Nanobody design against a DUF2258 domain-containing protein

The target was a DUF2258 domain-containing protein from the TACK group.

Target sequence: MPVQRFSLSLTCKGAIFKAKRWFYATFYSRASDNVKELNKKAWAEFSRKIIEQVNSRGAADKPARLAIEYEVGPNQEFKPISAHVEVFEMKSIDSFKVPAPGVEPEEKAKLTAELEALIRKAKESGLSLEELLKQLRTS

Starting nanobody, numbered sequentially along the chain: EVQLVESGGGLVQTGDSLRLSCAASGSLSDVDEMAWFRQAPGKQRELVARVDGDDDTSYADFAKVRFTISRDTAKQTVYLQMSSLRPEDTAVYYCAVSANSNPYWGQGTQVTVSS

Predicted structure:
Amino acid sequence: MPVQRFSLSLTCKGAIFKAKRWFYATFYSRASDNVKELNKKAWAEFSRKIIEQVNSRGAADKPARLAIEYEVGPNQEFKPISAHVEVFEMKSIDSFKVPAPGVEPEEKAKLTAELEALIRKAKESGLSLEELLKQLRTS
Amino acid sequence: EVQLVESGGGLVQTGDSLRLSCAASGSLSDVDEMAWFRQAPGKQRELVARVDGDDDTSYADFAKVRFTISRDTAKQTVYLQMSSLRPEDTAVYYCAVSANSNPYWGQGTQVTVSS
């Protein structure tokens, strides 16, 4: 029983588009006139069900990988059996910078960033930099 | 090798508009999908909008009214027109292209919307 597998797509709709391209190349462009219209109808009904399931699961905008199990009739009829939809989520698990060789350490940049964060917090709290400096001088 | 070059980000005020562009620096074949994603600090990357090879578009709920995705096939470029920007739209915006079943990602462009 044939299974057509597709690579990972940016979204479920993108995965279905890849399958649509394969369907038209395989079961429409090369088929006789009667058969191509039957195949187009079979694809439309099948893809509509896939889209409905993807939407009902809230997965439409998630990365996905699709596989289609099907049969081929004696006149090259497209007979879909099932679609396997793998849905993924992108998660950042780390983030860091690697300075180029010879680039100075980021100690000054870290202190600058910390100072900027403190200034932003002070602005959000209604404190001025001048007021904060006065407080530090009196301690 | 294909590289995506993003432009159009920046600092703007609430209510402003911005147009993001993302152009491929090499030849793309069999483009399946072009998309914009965004990631705010401490949040997961999320779809903003996508367009496929048949020009069918989809948008995240927050984007449906205010944002428009489009593409220019001859220039190998995808655009995101953003209108009525809000502080919660502050994020790094990434373009992504799926071509010949290969994913390509841009490095991201910062959009910051001040109140």

All structures and binding outcomes here were computed, with no affinity measurements behind them.

The first step was Glu33Asp in the binder's CDR1. Glu33 had packed against target Leu10 and Thr11 and hydrogen-bonded to the backbone and side chain of Thr11. With this mutation, binding was expected to decrease relative to the starting sequence, which remained the parent. Asp33 kept the hydrogen bonds but no longer packed against target Thr11, and binder Asp32 lost contact with target Phe17. The acid probably needed glutamate's extra methylene to fit well.

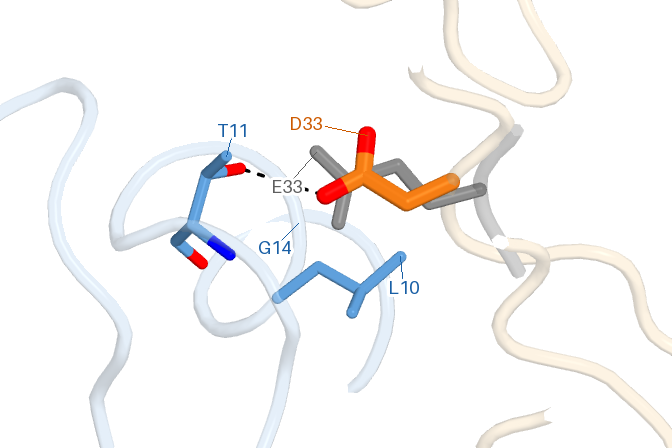
Glu33Asp near target Leu10, Thr11 and Gly14, with the old side chain in gray, the new one in orange and target residues in blue. Here and below, any dashes link polar atoms that lie close in one sampled model; the text goes by what most predictions agree on, which may be fewer bonds.

Ser98Asp changed a CDR3 residue that rested against target Leu10. The variant's predicted binding outperformed the parent sequence, and it became the new parent. Asp98 kept that contact and added a salt bridge to target Lys18. Pairing with this helix lysine apparently outweighed the loss of the hydrogen bonds from the backbone of binder residues 30 and 31 to target Arg21.

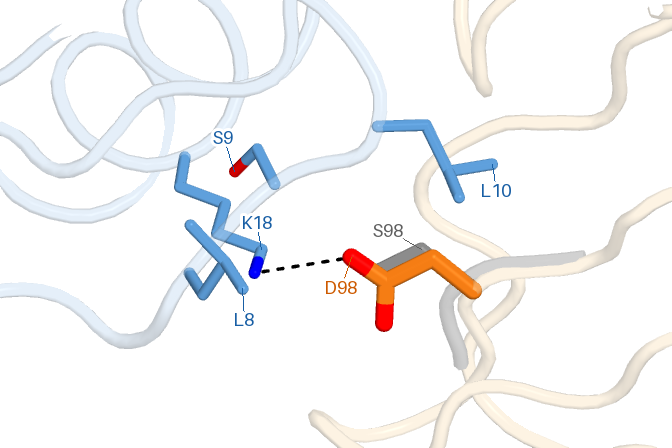
Ser98Asp beside target Leu8, Ser9, Leu10 and Lys18.

Glu33Ser + Asp98Ser + Ser101Asn altered the binder's contacts with target Leu10 and Thr11, the new bridge to target Lys18, and a CDR3 hydrogen bond to target Ser7. After these mutations, predicted affinity was far lower, and the parent stayed. The complex could not be modelled with confidence. Since the starting design had tolerated Ser98, shortening Glu33 was a plausible cause, though it was not isolated.

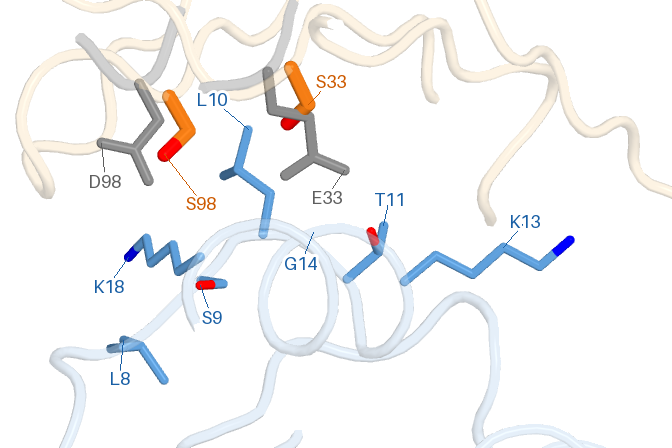
Asp98Ser and Glu33Ser with target Leu8 to Thr11, Lys13, Gly14 and Lys18.

In Asp30Tyr + Thr57Lys + Pro103Leu, binder Asp30 in CDR1 had only grazed target Arg21, while Thr57 in CDR2 and Pro103 in CDR3 had no steady target contact. Introducing the three was predicted to raise binding, and all were carried forward. Leu103 packed against target Leu8 and Leu10, whereas Tyr30 still only brushed the arginine and Lys57 found no partner. Covering the target's loop leucines with a nonpolar side chain was the likeliest gain, although the credit could not be divided.

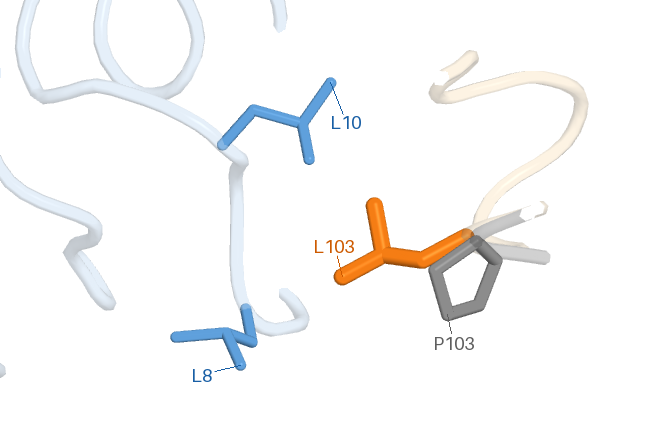
Pro103Leu next to target Leu8 and Leu10.

Leu28Ile + Ser101Asn combined a CDR1 position with no lasting target contact and a CDR3 serine that by now lay only loosely against target Ser7. Of the two sequences, the better predicted binder was the variant, which became the parent. Asn101 hydrogen-bonded to target Ser7 through its backbone and also bonded to target Arg21. Those polar contacts may have helped, but so might an indirect effect of Ile28, which stayed off the interface.

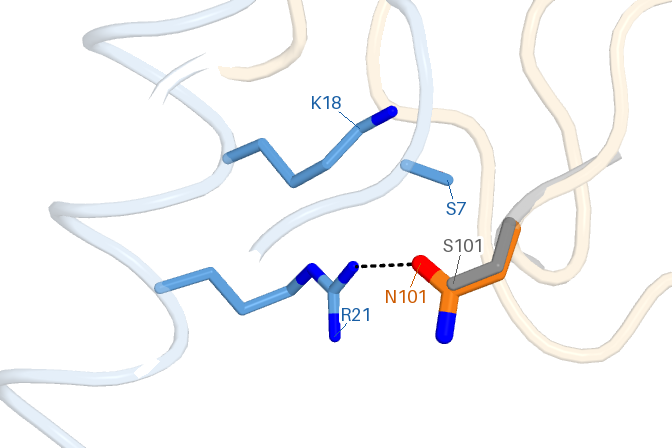
Ser101Asn among target Ser7, Lys18 and Arg21.

Tyr30Asp + Asn101Gly replaced the binder tyrosine, which in this parent packed against target Arg21, and the asparagine bonded to target Ser7 and Arg21. For this variant, binding was expected to fall, so the parent was retained. Both new residues made only glancing contacts. The lost packing and hydrogen bonds, and perhaps the flexibility of glycine, seemed to cost more than new packing by binder Gln44 and Asp98 recovered.

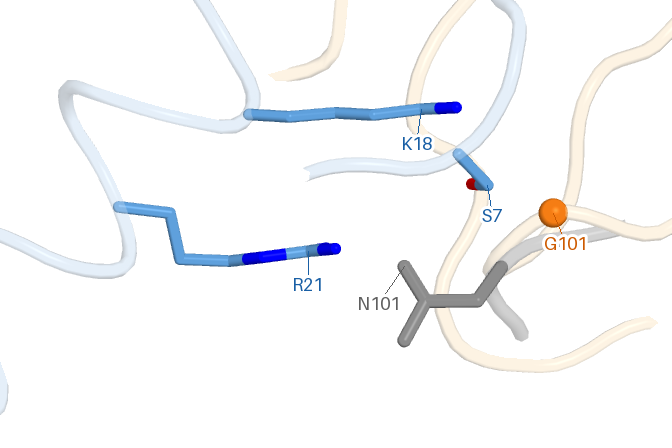
Asn101Gly with target Ser7, Lys18 and Arg21.

Next came Arg50Gly + Ser58Arg + Val97Ala. In the binder's CDR2, Arg50 had packed against target Lys13 and Ser58 had hydrogen-bonded to it, while Val97 in CDR3 skimmed target Leu10. The variant's modelled binding fell far short of the parent's, and it was dropped. Gly50 lost contact, Arg58 lay against the lysine without a hydrogen bond, and Ala97 remained peripheral. Moving the arginine evidently did not replace the original pairing of a long side chain and a small hydrogen-bond acceptor.

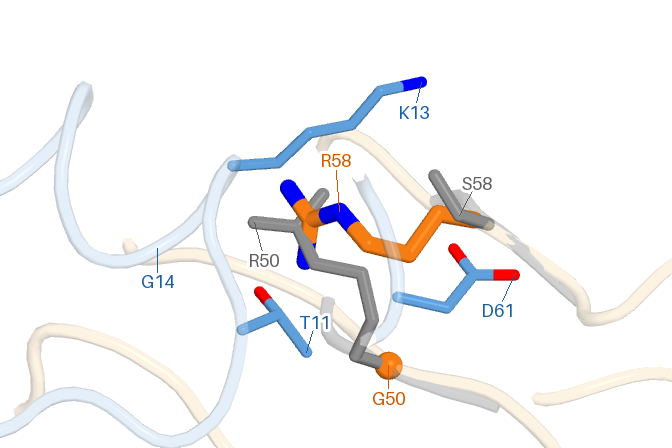
Ser58Arg and Arg50Gly near target Thr11, Lys13, Gly14 and Asp61.

In Val31Ile + Asp32Arg + Leu103Ile, binder Val31 had no steady contact, Asp32 in CDR1 packed against target Phe17 and Lys18 and formed a salt bridge with Arg21, and Leu103 covered target Leu8 to Leu10. Afterwards, predicted affinity was lower, and the parent stood. Ile31 stayed clear of the target and Ile103 kept the leucine's contacts. Arg32 still packed, but gave up the salt bridge and put positive charge near target Lys18, making the charge reversal the most likely cause.

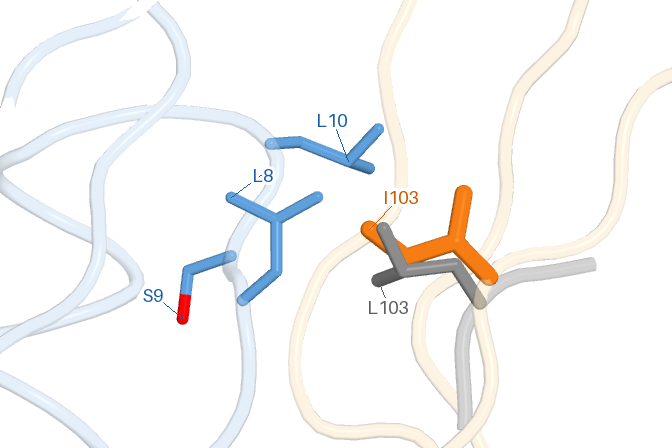
Leu103Ile against target Leu8, Ser9 and Leu10.

Glu33Leu + Leu103Asn changed two binder residues on the target loop, the glutamate at Leu10 and Thr11 and the leucine along Leu8 to Leu10. Introducing them was predicted to lower binding sharply, and neither was kept. No reliable binding mode emerged. Either could have been responsible, since a leucine side chain cannot hydrogen-bond to threonine and asparagine is a poor partner for leucines.

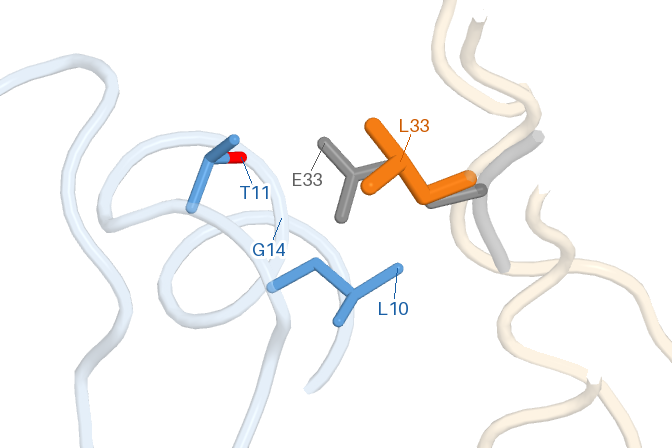
Glu33Leu beside target Leu10, Thr11 and Gly14.

Glu33Ser + Gly53Gln paired the glutamate at target Leu10 and Thr11 with a CDR2 glycine at the edge of target Phe17. Between parent and variant, the better predicted binder was the parent by a wide margin. The variant's placement on the target was uncertain. This echoed the earlier Ser33 variant and suggested that serine was too short here, although replacing the glycine might also have strained CDR2.

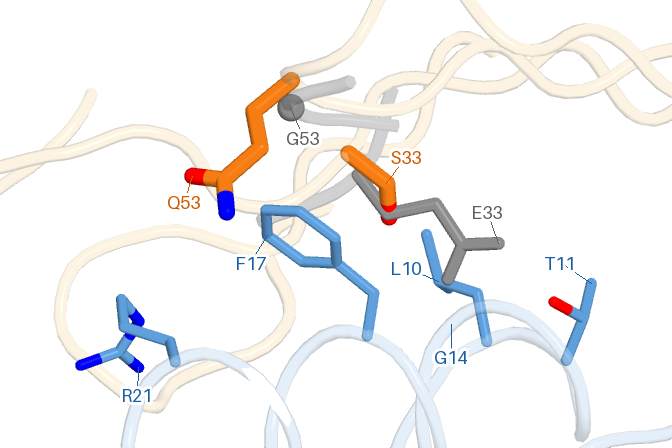
Glu33Ser and Gly53Gln overlaid on the parent's pose, with target Leu10, Thr11, Gly14, Phe17 and Arg21.

Asp32Arg + Leu103Gly revisited the binder's bridge to target Arg21 and its packing on target Leu8 to Leu10. Binding was expected to decrease greatly, leaving the parent in place. Arg32 again packed without a salt bridge, Gly103 made no steady contact, and binder Tyr30 came away from target Arg21. The drop was larger than when Arg32 had accompanied Ile31 and Ile103, which supported a need for nonpolar bulk at 103.

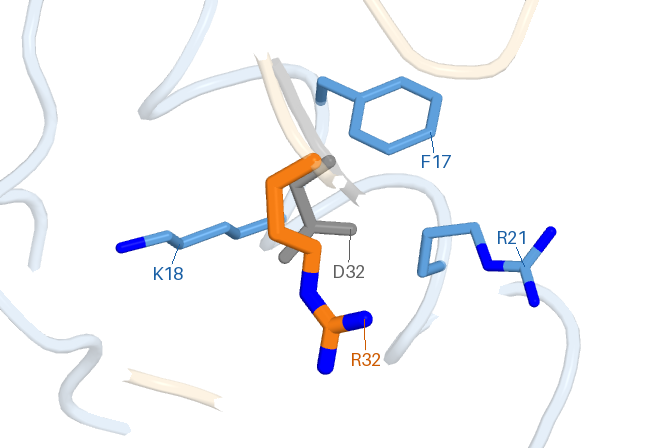
Asp32Arg among target Phe17, Lys18 and Arg21.

Asp52Asn + Asp54Glu + Asp98Asn changed three binder acids. Asp52 and Asp54 in CDR2 had packed against target Phe17, with Asp54 also bridging to target Lys20, and Asp98 had paired with target Lys18. The variant heavily underperformed the parent in predicted binding and was set aside. Asn52 and Glu54 preserved their contacts, while Asn98 touched target Leu10 and held Lys18 by a hydrogen bond alone. Binder Ser58 also lost its bond to target Lys13. Removing two negative charges opposite a basic helix probably explained much of the decline.

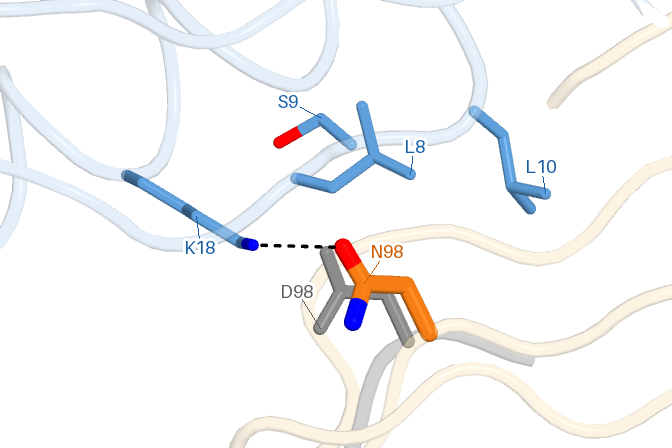
Asp98Asn with target Leu8, Ser9, Leu10 and Lys18.

Asp32Leu + Asp52Pro replaced two binder residues touching target Phe17, the first of which also contacted Lys18 and bridged to Arg21. After this pair, modelled affinity was much lower, and the parent was unchanged. Leu32 packed but could not form the bridge, and Pro52 lost contact. Binder Glu33 let go of target Thr11 and Asp54 lost its bridge to target Lys20. New framework contacts with target Glu89 and Met90 suggested that the binder had shifted, without making up the loss.

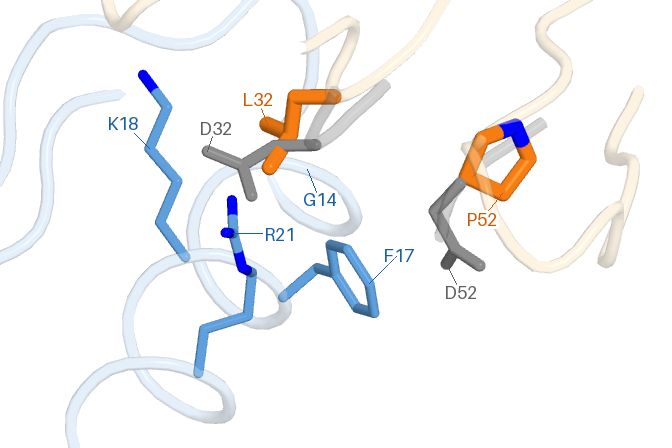
Asp32Leu and Asp52Pro near target Gly14, Phe17, Lys18 and Arg21.

Asn101Ser restored the original residue where the binder's asparagine hydrogen-bonded to target Ser7 and Arg21. Introducing it was predicted to leave binding about the same, and the parent kept Asn101. Ser101 retained the backbone bond to target Ser7 but not the bond to Arg21. That arginine contact therefore seemed dispensable, and the earlier gain from Leu28Ile + Ser101Asn could not be assigned to asparagine alone.

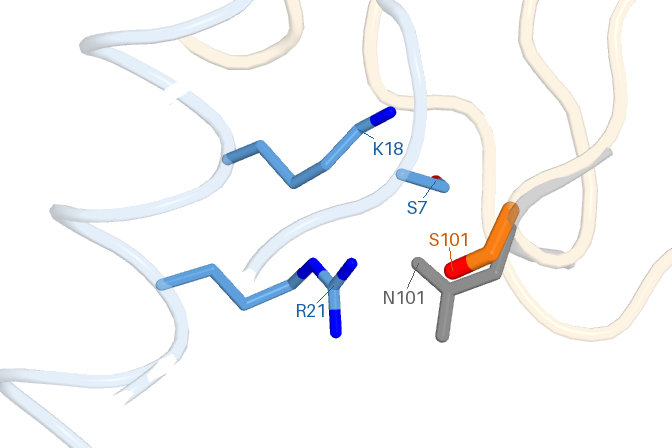
Asn101Ser beside target Ser7, Lys18 and Arg21.

Asp32Tyr + Asp52Gln + Gly53Lys enlarged three binder residues around target Phe17, including the acid paired with target Arg21. Of the two sequences, the parent was predicted to bind better, and it stayed. All three new residues packed against the phenylalanine, and Tyr32 also lay against target Lys18 and Arg21. However, the salt bridges to target Arg21 and Lys20 disappeared, as did hydrogen bonds to Lys13 and Ser7. Extra packing appeared to be a poor substitute for complementary charge.

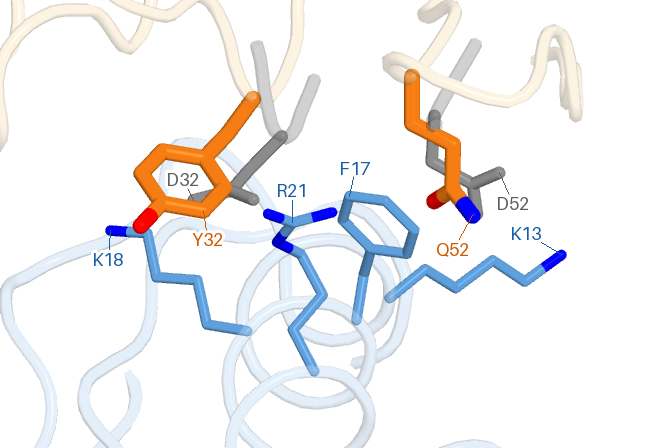
Asp32Tyr and Asp52Gln with target Lys13, Phe17, Lys18 and Arg21.

Arg50Phe + Gly53Leu + Ser58Gly changed the two CDR2 residues holding target Lys13 and the glycine beside target Phe17. Binding was expected to drop steeply, and the mutations were discarded. The prediction gave no trustworthy arrangement of the complex, so contacts could not explain the result. It did agree with the earlier loss when binder positions 50 and 58 were changed together.

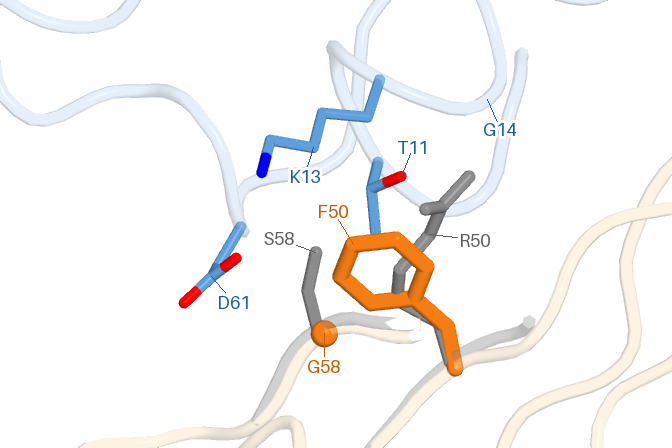
Arg50Phe and Ser58Gly overlaid on the parent's pose, with target Thr11, Lys13, Gly14 and Asp61.

Asp98Ile replaced the binder's CDR3 partner for target Lys18. The variant's predicted binding lagged far behind the parent's, and it was not kept. This single mutation left the model without a dependable pose. Because serine had supported a complex without the salt bridge, isoleucine probably did additional harm by placing a branched, nonpolar side chain beside the lysine's charge.

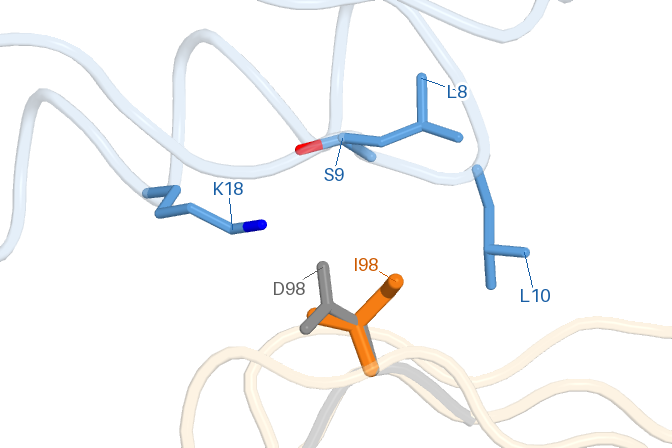
Asp98Ile overlaid on the parent's pose, with target Leu8, Ser9, Leu10 and Lys18.

The best design overall was the parent from the fifth step, carrying Leu28Ile + Asp30Tyr + Thr57Lys + Ser98Asp + Ser101Asn + Pro103Leu. It was predicted to bind far better than the starting nanobody, and its interface was modelled with confidence.

Final sequence: EVQLVESGGGLVQTGDSLRLSCAASGSISYVDEMAWFRQAPGKQRELVARVDGDDDKSYADFAKVRFTISRDTAKQTVYLQMSSLRPEDTAVYYCAVDANNNLYWGQGTQVTVSS

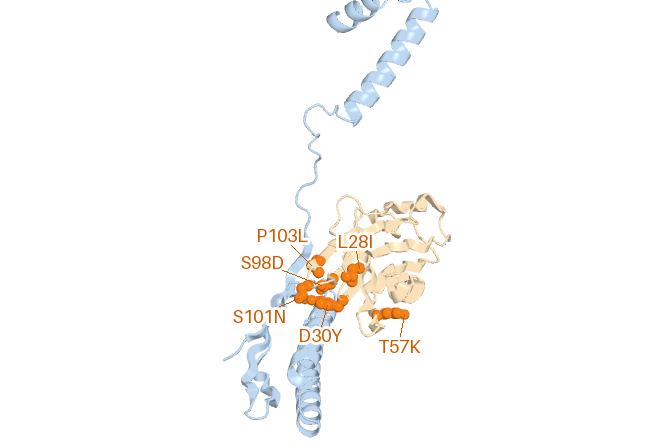
The final complex, with the target in pale blue, the binder in pale orange and side chains that differ from the start as orange spheres.

The predictions favored acids facing the target's basic helix, with binder Asp98 at Lys18, Asp32 at Arg21 and Asp54 at Lys20. The evidence was firmest for Asp98, where single mutations isolated the effect. On the target loop, they favored full-length Glu33 at Thr11 and a nonpolar residue such as Leu103 over Leu8 to Leu10. Binder Arg50 and Ser58 at target Lys13, and Asp52 at target Phe17, looked worth keeping, though they were only changed in combinations. Position 101 accepted asparagine or serine. Binder Phe37, Leu47, Ala96 and Trp105, which packed around target Leu10, Thr11, Asp61 and Met90, went untested. The predictions disfavored shortening Glu33, placing positive or nonpolar side chains at 32, removing the charge at 98, and stripping the bulk from 103.